# Fitting a minibinder to an archaeal ArsR-type protein

This site poses a mixed chemical problem. Strands and loops on an archaeal HTH ArsR-type domain-containing protein present backbone groups, hydrophobic side chains and charges of both signs close together, and a binder must make up for the water it displaces from the polar groups. All structures and binding effects here are computed, and only experiment could confirm them.

Target: MEKPITARCIIDMLGAPKEHIENKLKEHTEMLKKNGFEILREEHAEAKQKEGDKLYTAFSELEIRFKNPQELLDFCFESMPSSVEILDPEDKIEIDTRDFTAFINDFQAKLHHTDMTLKQVELQKKILDMNAINILHNFIVYILKREPKTLEELTKTLGIREKELSKFLTGLEQKKVIKKEGDKYTCTI

Starting 65-residue binder: DRHDRRRRRIVDRLDELADRHGSDIDGEAFLEQAERALRAALDAGDPNVDIPVGFLFRELAARIR

Here is the predicted structure of the unmutated complex.
């Protein structure tokens, strides 16, 4: 037995500039409608700048009729509301134990999915960072095998900021892949 | 005004969350930390910054472990 749940939901947002966060809140509400959420009422507060601050605060107040508890859960994961207040039913929500079990299992599945995605992204970023380091290593060796170069010449050739390249070159020198003779770097391999 | 009321409720929610997990973390200070990060991104040249406050609740819960 599915009974609708009507809730007052508030989504608070911090950010800048003013139009960016105002538009983001409105666009999010339109996305919710497109995804099938029944929004009975919506109000978007004008963003206000905190005294002495670059940041703005804004919020949307939405009254949403959810078909069932699962839809409310979906909303929470998608919108990350700051508050949810049940308006109807006013006093109690009655849920069959089997329906509540299914709700809890769905909640657990959503938690596991989110956690796995984060770990996968973190691993992929780490692998990409390692590959970029290896490529830079090989390119510097390739360049320096052809002729010695100054830090400035390497910066120009590689398009990397001098501070970052200097750090990387120091590491290569410590590994005895290159050496610095005067103001020029040479490959020792 | 409405924004001041919203801020107070956000801080109260952060304090409540910390208290439930037995943490000494101060909700106002945590919110200020997030605000400092957003200001730093603006100062570094990011043209647009935003964070939903619900994300801050999740981040606080993660730090309480």
């Amino acid at each position: 037995m599915e009974k609708p749940i009507t809730a007052r939901c508030i989504i608070d947002m911090l950010g800048a500039p003013k139009e960016h966060i105002e538009n983001k809140l409105k666009e999010h509400t339109e996305m919710l409608k497109k995804n099938g959420f029944e929004i009975l009422r919506e109000e978007h507060a004008e963003a206000k700048q905190k005294e002495g601050d670059k940041l703005y605060t804004a919020f949307s107040e939405l009254e949403i009729r959810f078909k069932n508890p699962q839809e409310l859960l979906d909303f929470c994961f998608e919108s990350m509301p700051s508050s949810v207040e049940i308006l109807d039913p006013e006093d109690k929500i009655e849920i069959d134990t089997r329906d509540f079990t299914a709700f809890i299992n769905d909640f657990q599945a959503k938690l596991h999915h989110t956690d796995m995605t984060l770990k996968q992204v973190e691993l992929q970023k780490k692998i990409l960072d390692m590959n970029a380091i290896n490529i830079l290593h090989n390119f510097i060796v390739y360049i320096l095998k052809r002729e010695p170069k100054t830090l400035e010449e390497l910066t120009k050739t590689l398009g990397i900021r001098e501070k970052e390249l200097s750090k990387f070159l120091t590491g290569l020198e410590q590994k005895k892949v290159i050496k610095k003779e005067g103001d020029k770097y040479t490959c020792t391999i | 005004d409405r924004h001041d009321r919203r801020r107070r409720r956000i801080v109260d929610r952060l304090d409540e969350l910390a208290d439930r997990h037995g943490s000494d973390i101060d909700g106002e200070a945590f919110l200020e930390q997030a605000e400092r990060a957003l200001r730093a991104a603006l100062d570094a040249g990011d043209p647009n910054v935003d964070i939903p406050v619900g994300f801050l609740f999740r981040e606080l819960a993660a730090r309480i472990r």

The binder has three helices and a short strand that pairs with the target's backbone. Each design edits the best binder so far, called the parent.

## 1. V53P/F55Q

What V53P/F55Q does to predicted binding, relative to the parent, is reduce it. Binder Val53, at the start of helix 3, makes a backbone hydrogen bond with target Asp12. Proline, which has no amide hydrogen, loses that bond, and Gln55 gives up Phe55's contact with target Met80. The pose shifts, and either edit could be responsible.

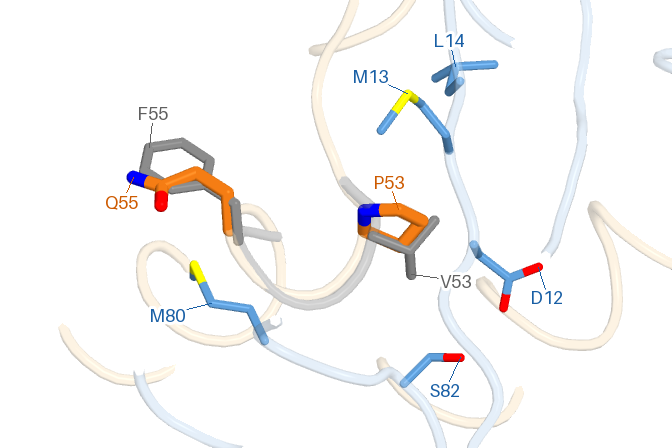
V53P/F55Q near target Asp12, Leu14 and Met80, with old side chains gray, new ones orange and target residues blue. Here and below, any dashes link polar atoms that lie close in one sampled model; only those that persist from model to model count as bonds in the text.

## 2. R7D/E35P

Bottom line on R7D/E35P: much poorer predicted binding. Binder Arg7, in helix 1, lies near the like-charged target Lys50, so aspartate looks reasonable. But proline replaces Glu35, which rests against target Leu55, and may distort helix 2. No reliable pose emerges to test that explanation.

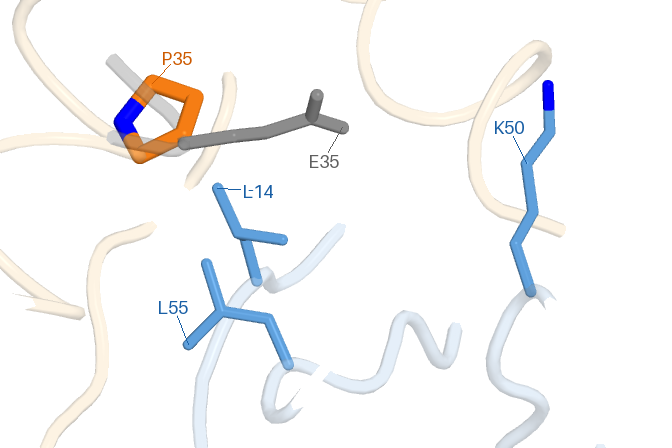
E35P with target Leu14, Lys50 and Leu55.

## 3. R2H/F55Y

Here is the call for R2H/F55Y: predicted binding is down. Binder Arg2, in helix 1, pairs with target Glu43 and lies against target Phe59. The shorter, mostly neutral histidine does neither, touching target Lys48 as the pose shifts. Tyr55 still meets target Met80, so suspicion falls on the lost salt bridge.

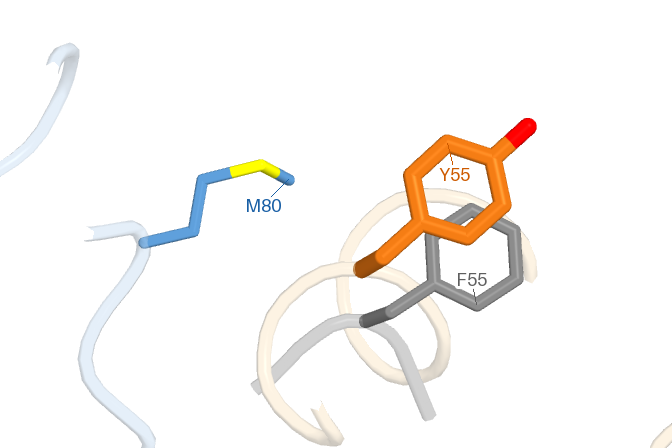
F55Y beside target Met80.

## 4. R9E/F30M/R58M

Following R9E/F30M/R58M, the binder is predicted to bind more strongly. None of the old side chains holds a steady contact. Now binder Met58, in helix 3, settles against target Met80, a plausible hydrophobic gain. Glu9 only grazes target Ser83, and Met30 makes no lasting contact. The pose also shifts, giving binder Gly54 a backbone hydrogen bond to target Ser82. Credit cannot be divided, and all three edits carry forward.

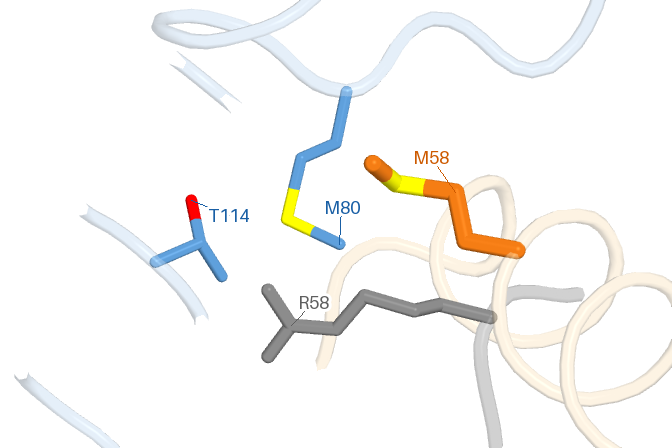
R58M with target Met80 and Thr114.

## 5. D15N/I51L

If you make D15N/I51L, predicted binding goes up. Position 15, in binder helix 1, has no steady target contact before or after. On the binder strand, Leu51 keeps the backbone hydrogen bond with target Leu14 but loses Ile51's packing against it, while binder Val53 picks up that contact. These changes do not clearly explain the gain. Both edits join the parent.

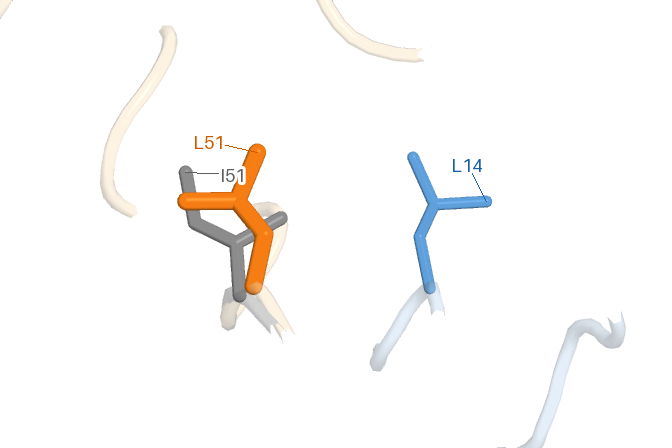
I51L beside target Leu14.

## 6. E35I/L38R/P52A

With E35I/L38R/P52A in place, predicted binding is far weaker than the parent's, and the pose is uncertain. Binder Leu38, in helix 2, nestles against target Leu14 and Leu55, probably a poor place for arginine's charge. Nearby Glu35 also loses its acid, and the strand loses the rigidity of Pro52, which only brushes the target.

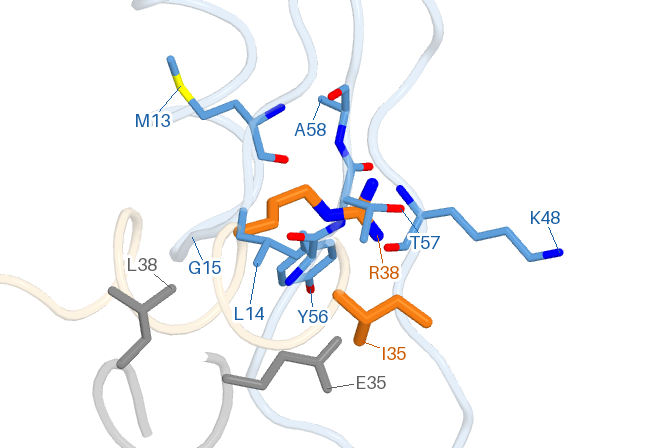
L38R and E35I laid onto the parent's pose, with target Leu14, Lys48 and Thr57.

## 7. R2A/L38M/P47A

What R2A/L38M/P47A does to modelled binding is lower it. Binder Met38 keeps leucine's contacts, and Ala47, in a loop, skims target Ala16 and Pro17 as proline did. The visible loss is at binder position 2, where alanine touches target Phe59 but cannot pair with target Glu43.

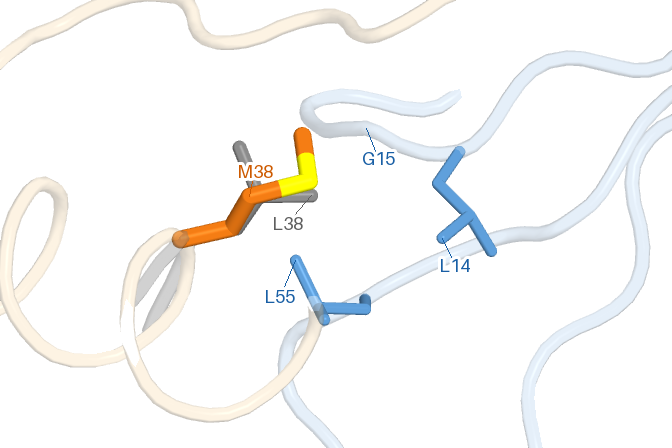
L38M with target Leu14, Gly15 and Leu55.

## 8. D50Y/V53R

Bottom line on D50Y/V53R: poorer predicted binding. On the binder strand, Asp50 hydrogen-bonds to target His20 and forms a salt bridge with target Lys24. Tyrosine keeps the packing but loses both polar interactions. In the shifted pose, binder Arg53 gains a salt bridge to target Asp12 while binder Arg6 loses its own, so the new pair may be merely an exchange.

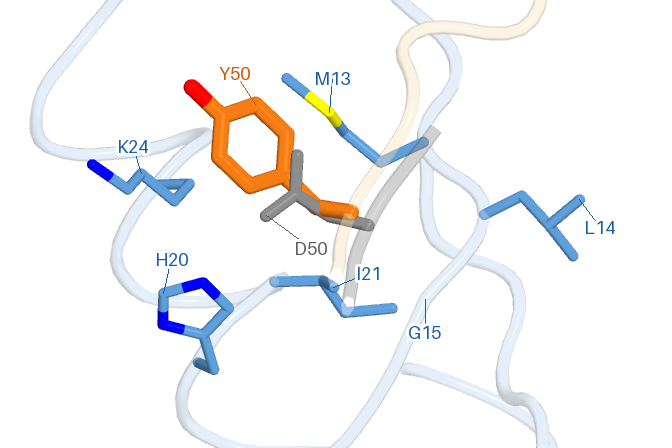
D50Y with target Met13, His20 and Lys24.

## 9. D1L/R2Q/V49A

Here is the call for D1L/R2Q/V49A: predicted binding is sharply down. The binder's tip loses its salt bridges, from Asp1 to target Lys48 and from Arg2 to target Glu43. On the strand, Ala49 preserves the backbone bond with target Ala16 but lacks valine's packing on target Gly15 and Ala16. These losses plausibly add up.

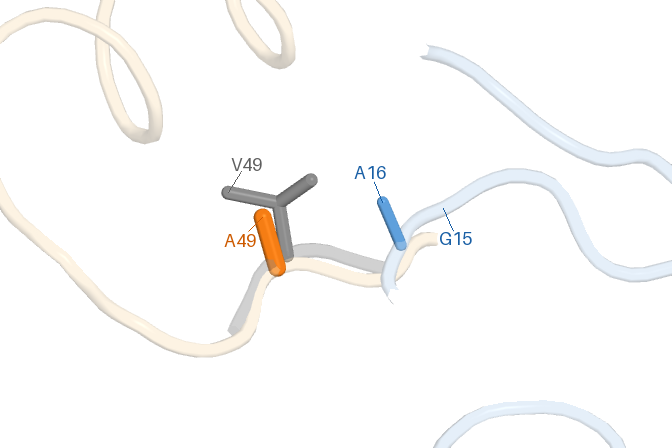
V49A with target Gly15 and Ala16.

## 10. F55Q/A62F

Following F55Q/A62F, the binder is expected to bind more strongly. In binder helix 3, Gln55 touches target Met80 as phenylalanine did, and position 62 makes no steady contact either way. The contacts leave the gain unexplained. F55Q also appeared in design 1, which now suggests that proline was the problem there, although the parent differed. Both edits carry forward.

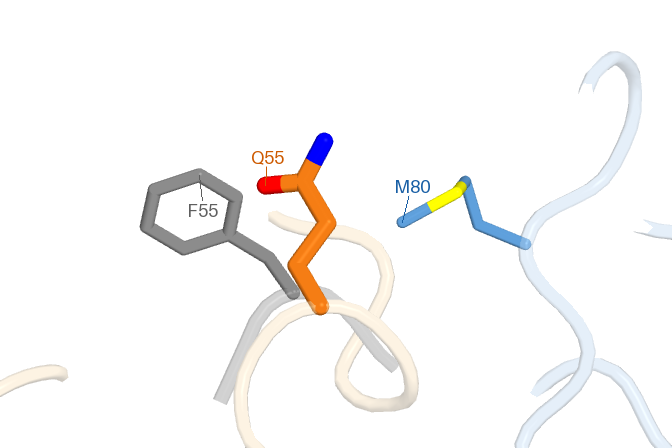
F55Q beside target Met80.

## 11. R2M/L42Q/V53F

If you make R2M/L42Q/V53F, predicted binding falls steeply. Binder Met2 cannot pair with target Glu43. In helix 2, polar Gln42 only brushes target Ala16 and Lys54, where leucine packed. Phe53 keeps the backbone bond with target Asp12 and reaches target Leu14, but neighboring binder Gly54 loses its bond to target Ser82, perhaps displaced by the ring.

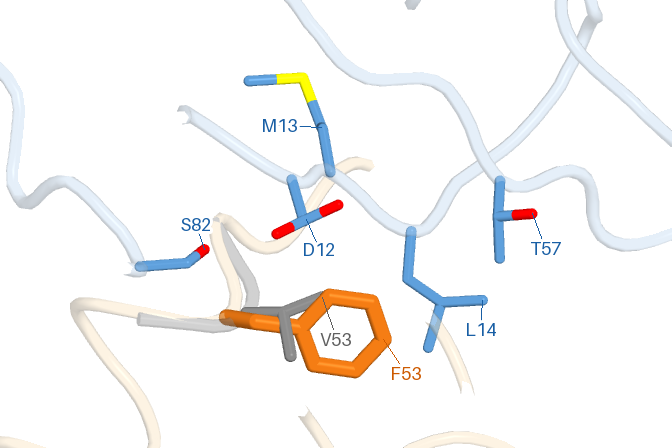
V53F with target Asp12, Leu14 and Ser82.

## 12. R6T/E35T/D50W

With R6T/E35T/D50W in place, predicted binding is much weaker than the parent's. Each edit removes a charge that the parent pairs: binder Arg6 with target Asp12, binder Glu35 now with target Lys50, and binder Asp50 with target Lys24. Neutral replacements cannot form these salt bridges, a likely cause, though no dependable pose is found.

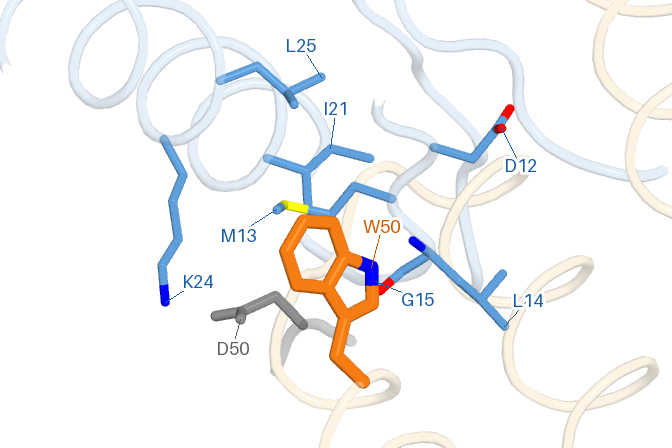
D50W laid onto the parent's pose, with target Met13, Ile21 and Lys24.

## 13. R7V/L51Y

What R7V/L51Y does to predicted binding is reduce it greatly. Valine removes binder Arg7's apparent repulsion with target Lys50 but favors helices less. Tyrosine may crowd the binder strand where Leu51 pairs with target Leu14. With the pose unresolved, both ideas remain conjecture.

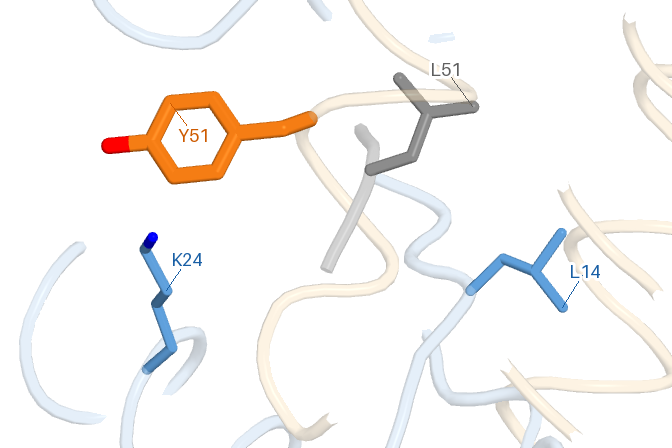
L51Y laid onto the parent's pose, with target Leu14 and Lys24.

## 14. R6I/D50H

Bottom line on R6I/D50H: far poorer predicted binding, without a trustworthy pose. Binder Arg6, in helix 1, both covers target Ile10 and Phe59 and pairs with target Asp12; isoleucine can offer only packing. Binder His50 likewise lacks the negative charge that suits target Lys24.

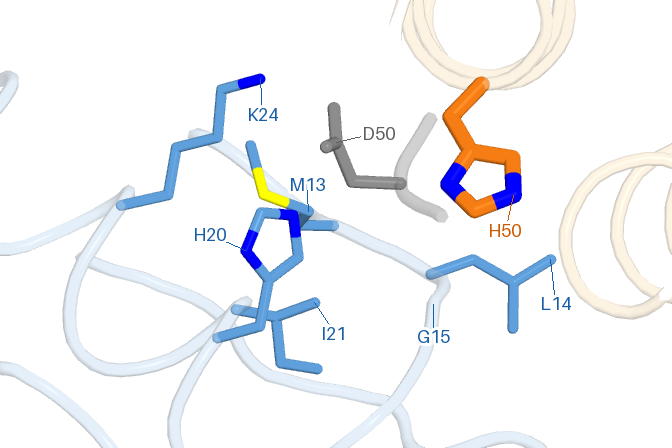
D50H laid onto the parent's pose, with target His20, Ile21 and Lys24.

## 15. R6A/G54N

Here is the call for R6A/G54N: predicted binding is far down. Binder Ala6 loses arginine's packing and salt bridge, merely grazing target Thr57. Binder Asn54 touches target Met80 but forfeits glycine's backbone bond to target Ser82. The salt bridge from binder Asp1 to target Lys48 also disappears, suggesting that helix 1 sits less securely.

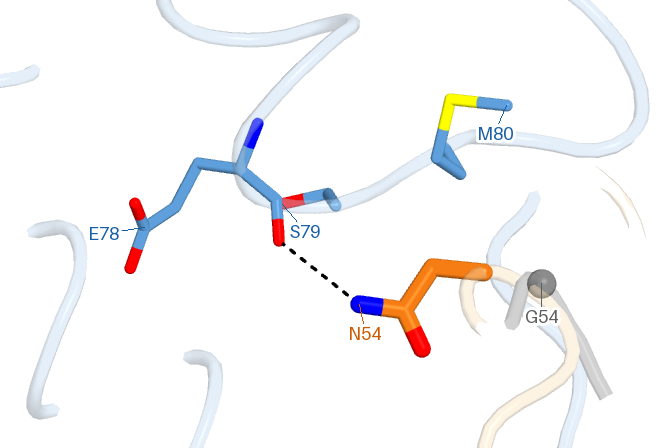
G54N with target Glu78, Ser79 and Met80, the old binder laid onto the new pose.

## 16. E35R/L38M/D50N

Following E35R/L38M/D50N, the binder is predicted to bind far more weakly. Binder Arg35 reverses the charge facing target Lys50, and binder Asn50 keeps aspartate's shape without its attraction to target Lys24. Met38 preserved its contacts in design 7, so the charge changes are likelier causes, although no convincing pose confirms this.

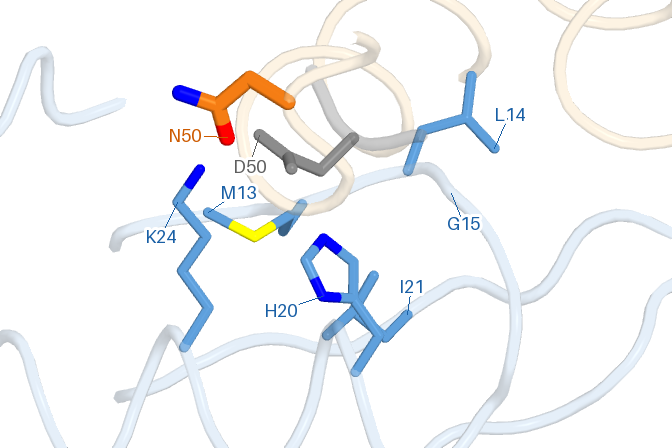
D50N laid onto the parent's pose, with target Met13, His20 and Lys24.

## What the target wants

The best binder is design 10, carrying R9E/D15N/F30M/I51L/F55Q/R58M/A62F. Its predicted binding is far better than the starting binder's, and its interface is modelled with confidence.

Final binder: DRHDRRRREIVDRLNELADRHGSDIDGEAMLEQAERALRAALDAGDPNVDLPVGQLFMELAFRIR

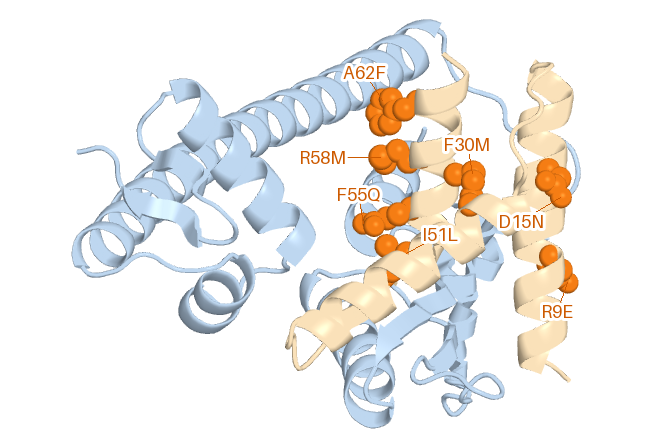
The final complex, target pale blue and binder pale orange, with side chains that differ from the start as orange spheres.

The predictions favor keeping the backbone pairing of binder Val49, Leu51 and Val53 with target Ala16, Leu14 and Asp12, and of binder Gly54 with target Ser82. Moderately sized aliphatic side chains suit positions 49, 51 and 53. Hydrophobic binder residues also suit positions 38, against target Leu14 and Leu55, and 42, against target Ala16. Binder Met58 and Gln55 cover target Met80 without an aromatic ring.

Around this core, the predictions favor matched charges: binder Arg2 for target Glu43, binder Arg6 for target Asp12, binder Glu35 for target Lys50, and binder Asp50 for target His20 and Lys24. Every design replacing one of these fares worse, though always alongside other edits, so individual contributions remain inferred. The computed results argue against removing those charges, putting proline in helix 2 or the paired backbone, crowding the strand with aromatic rings, and making the hydrophobic contacts of helix 2 polar.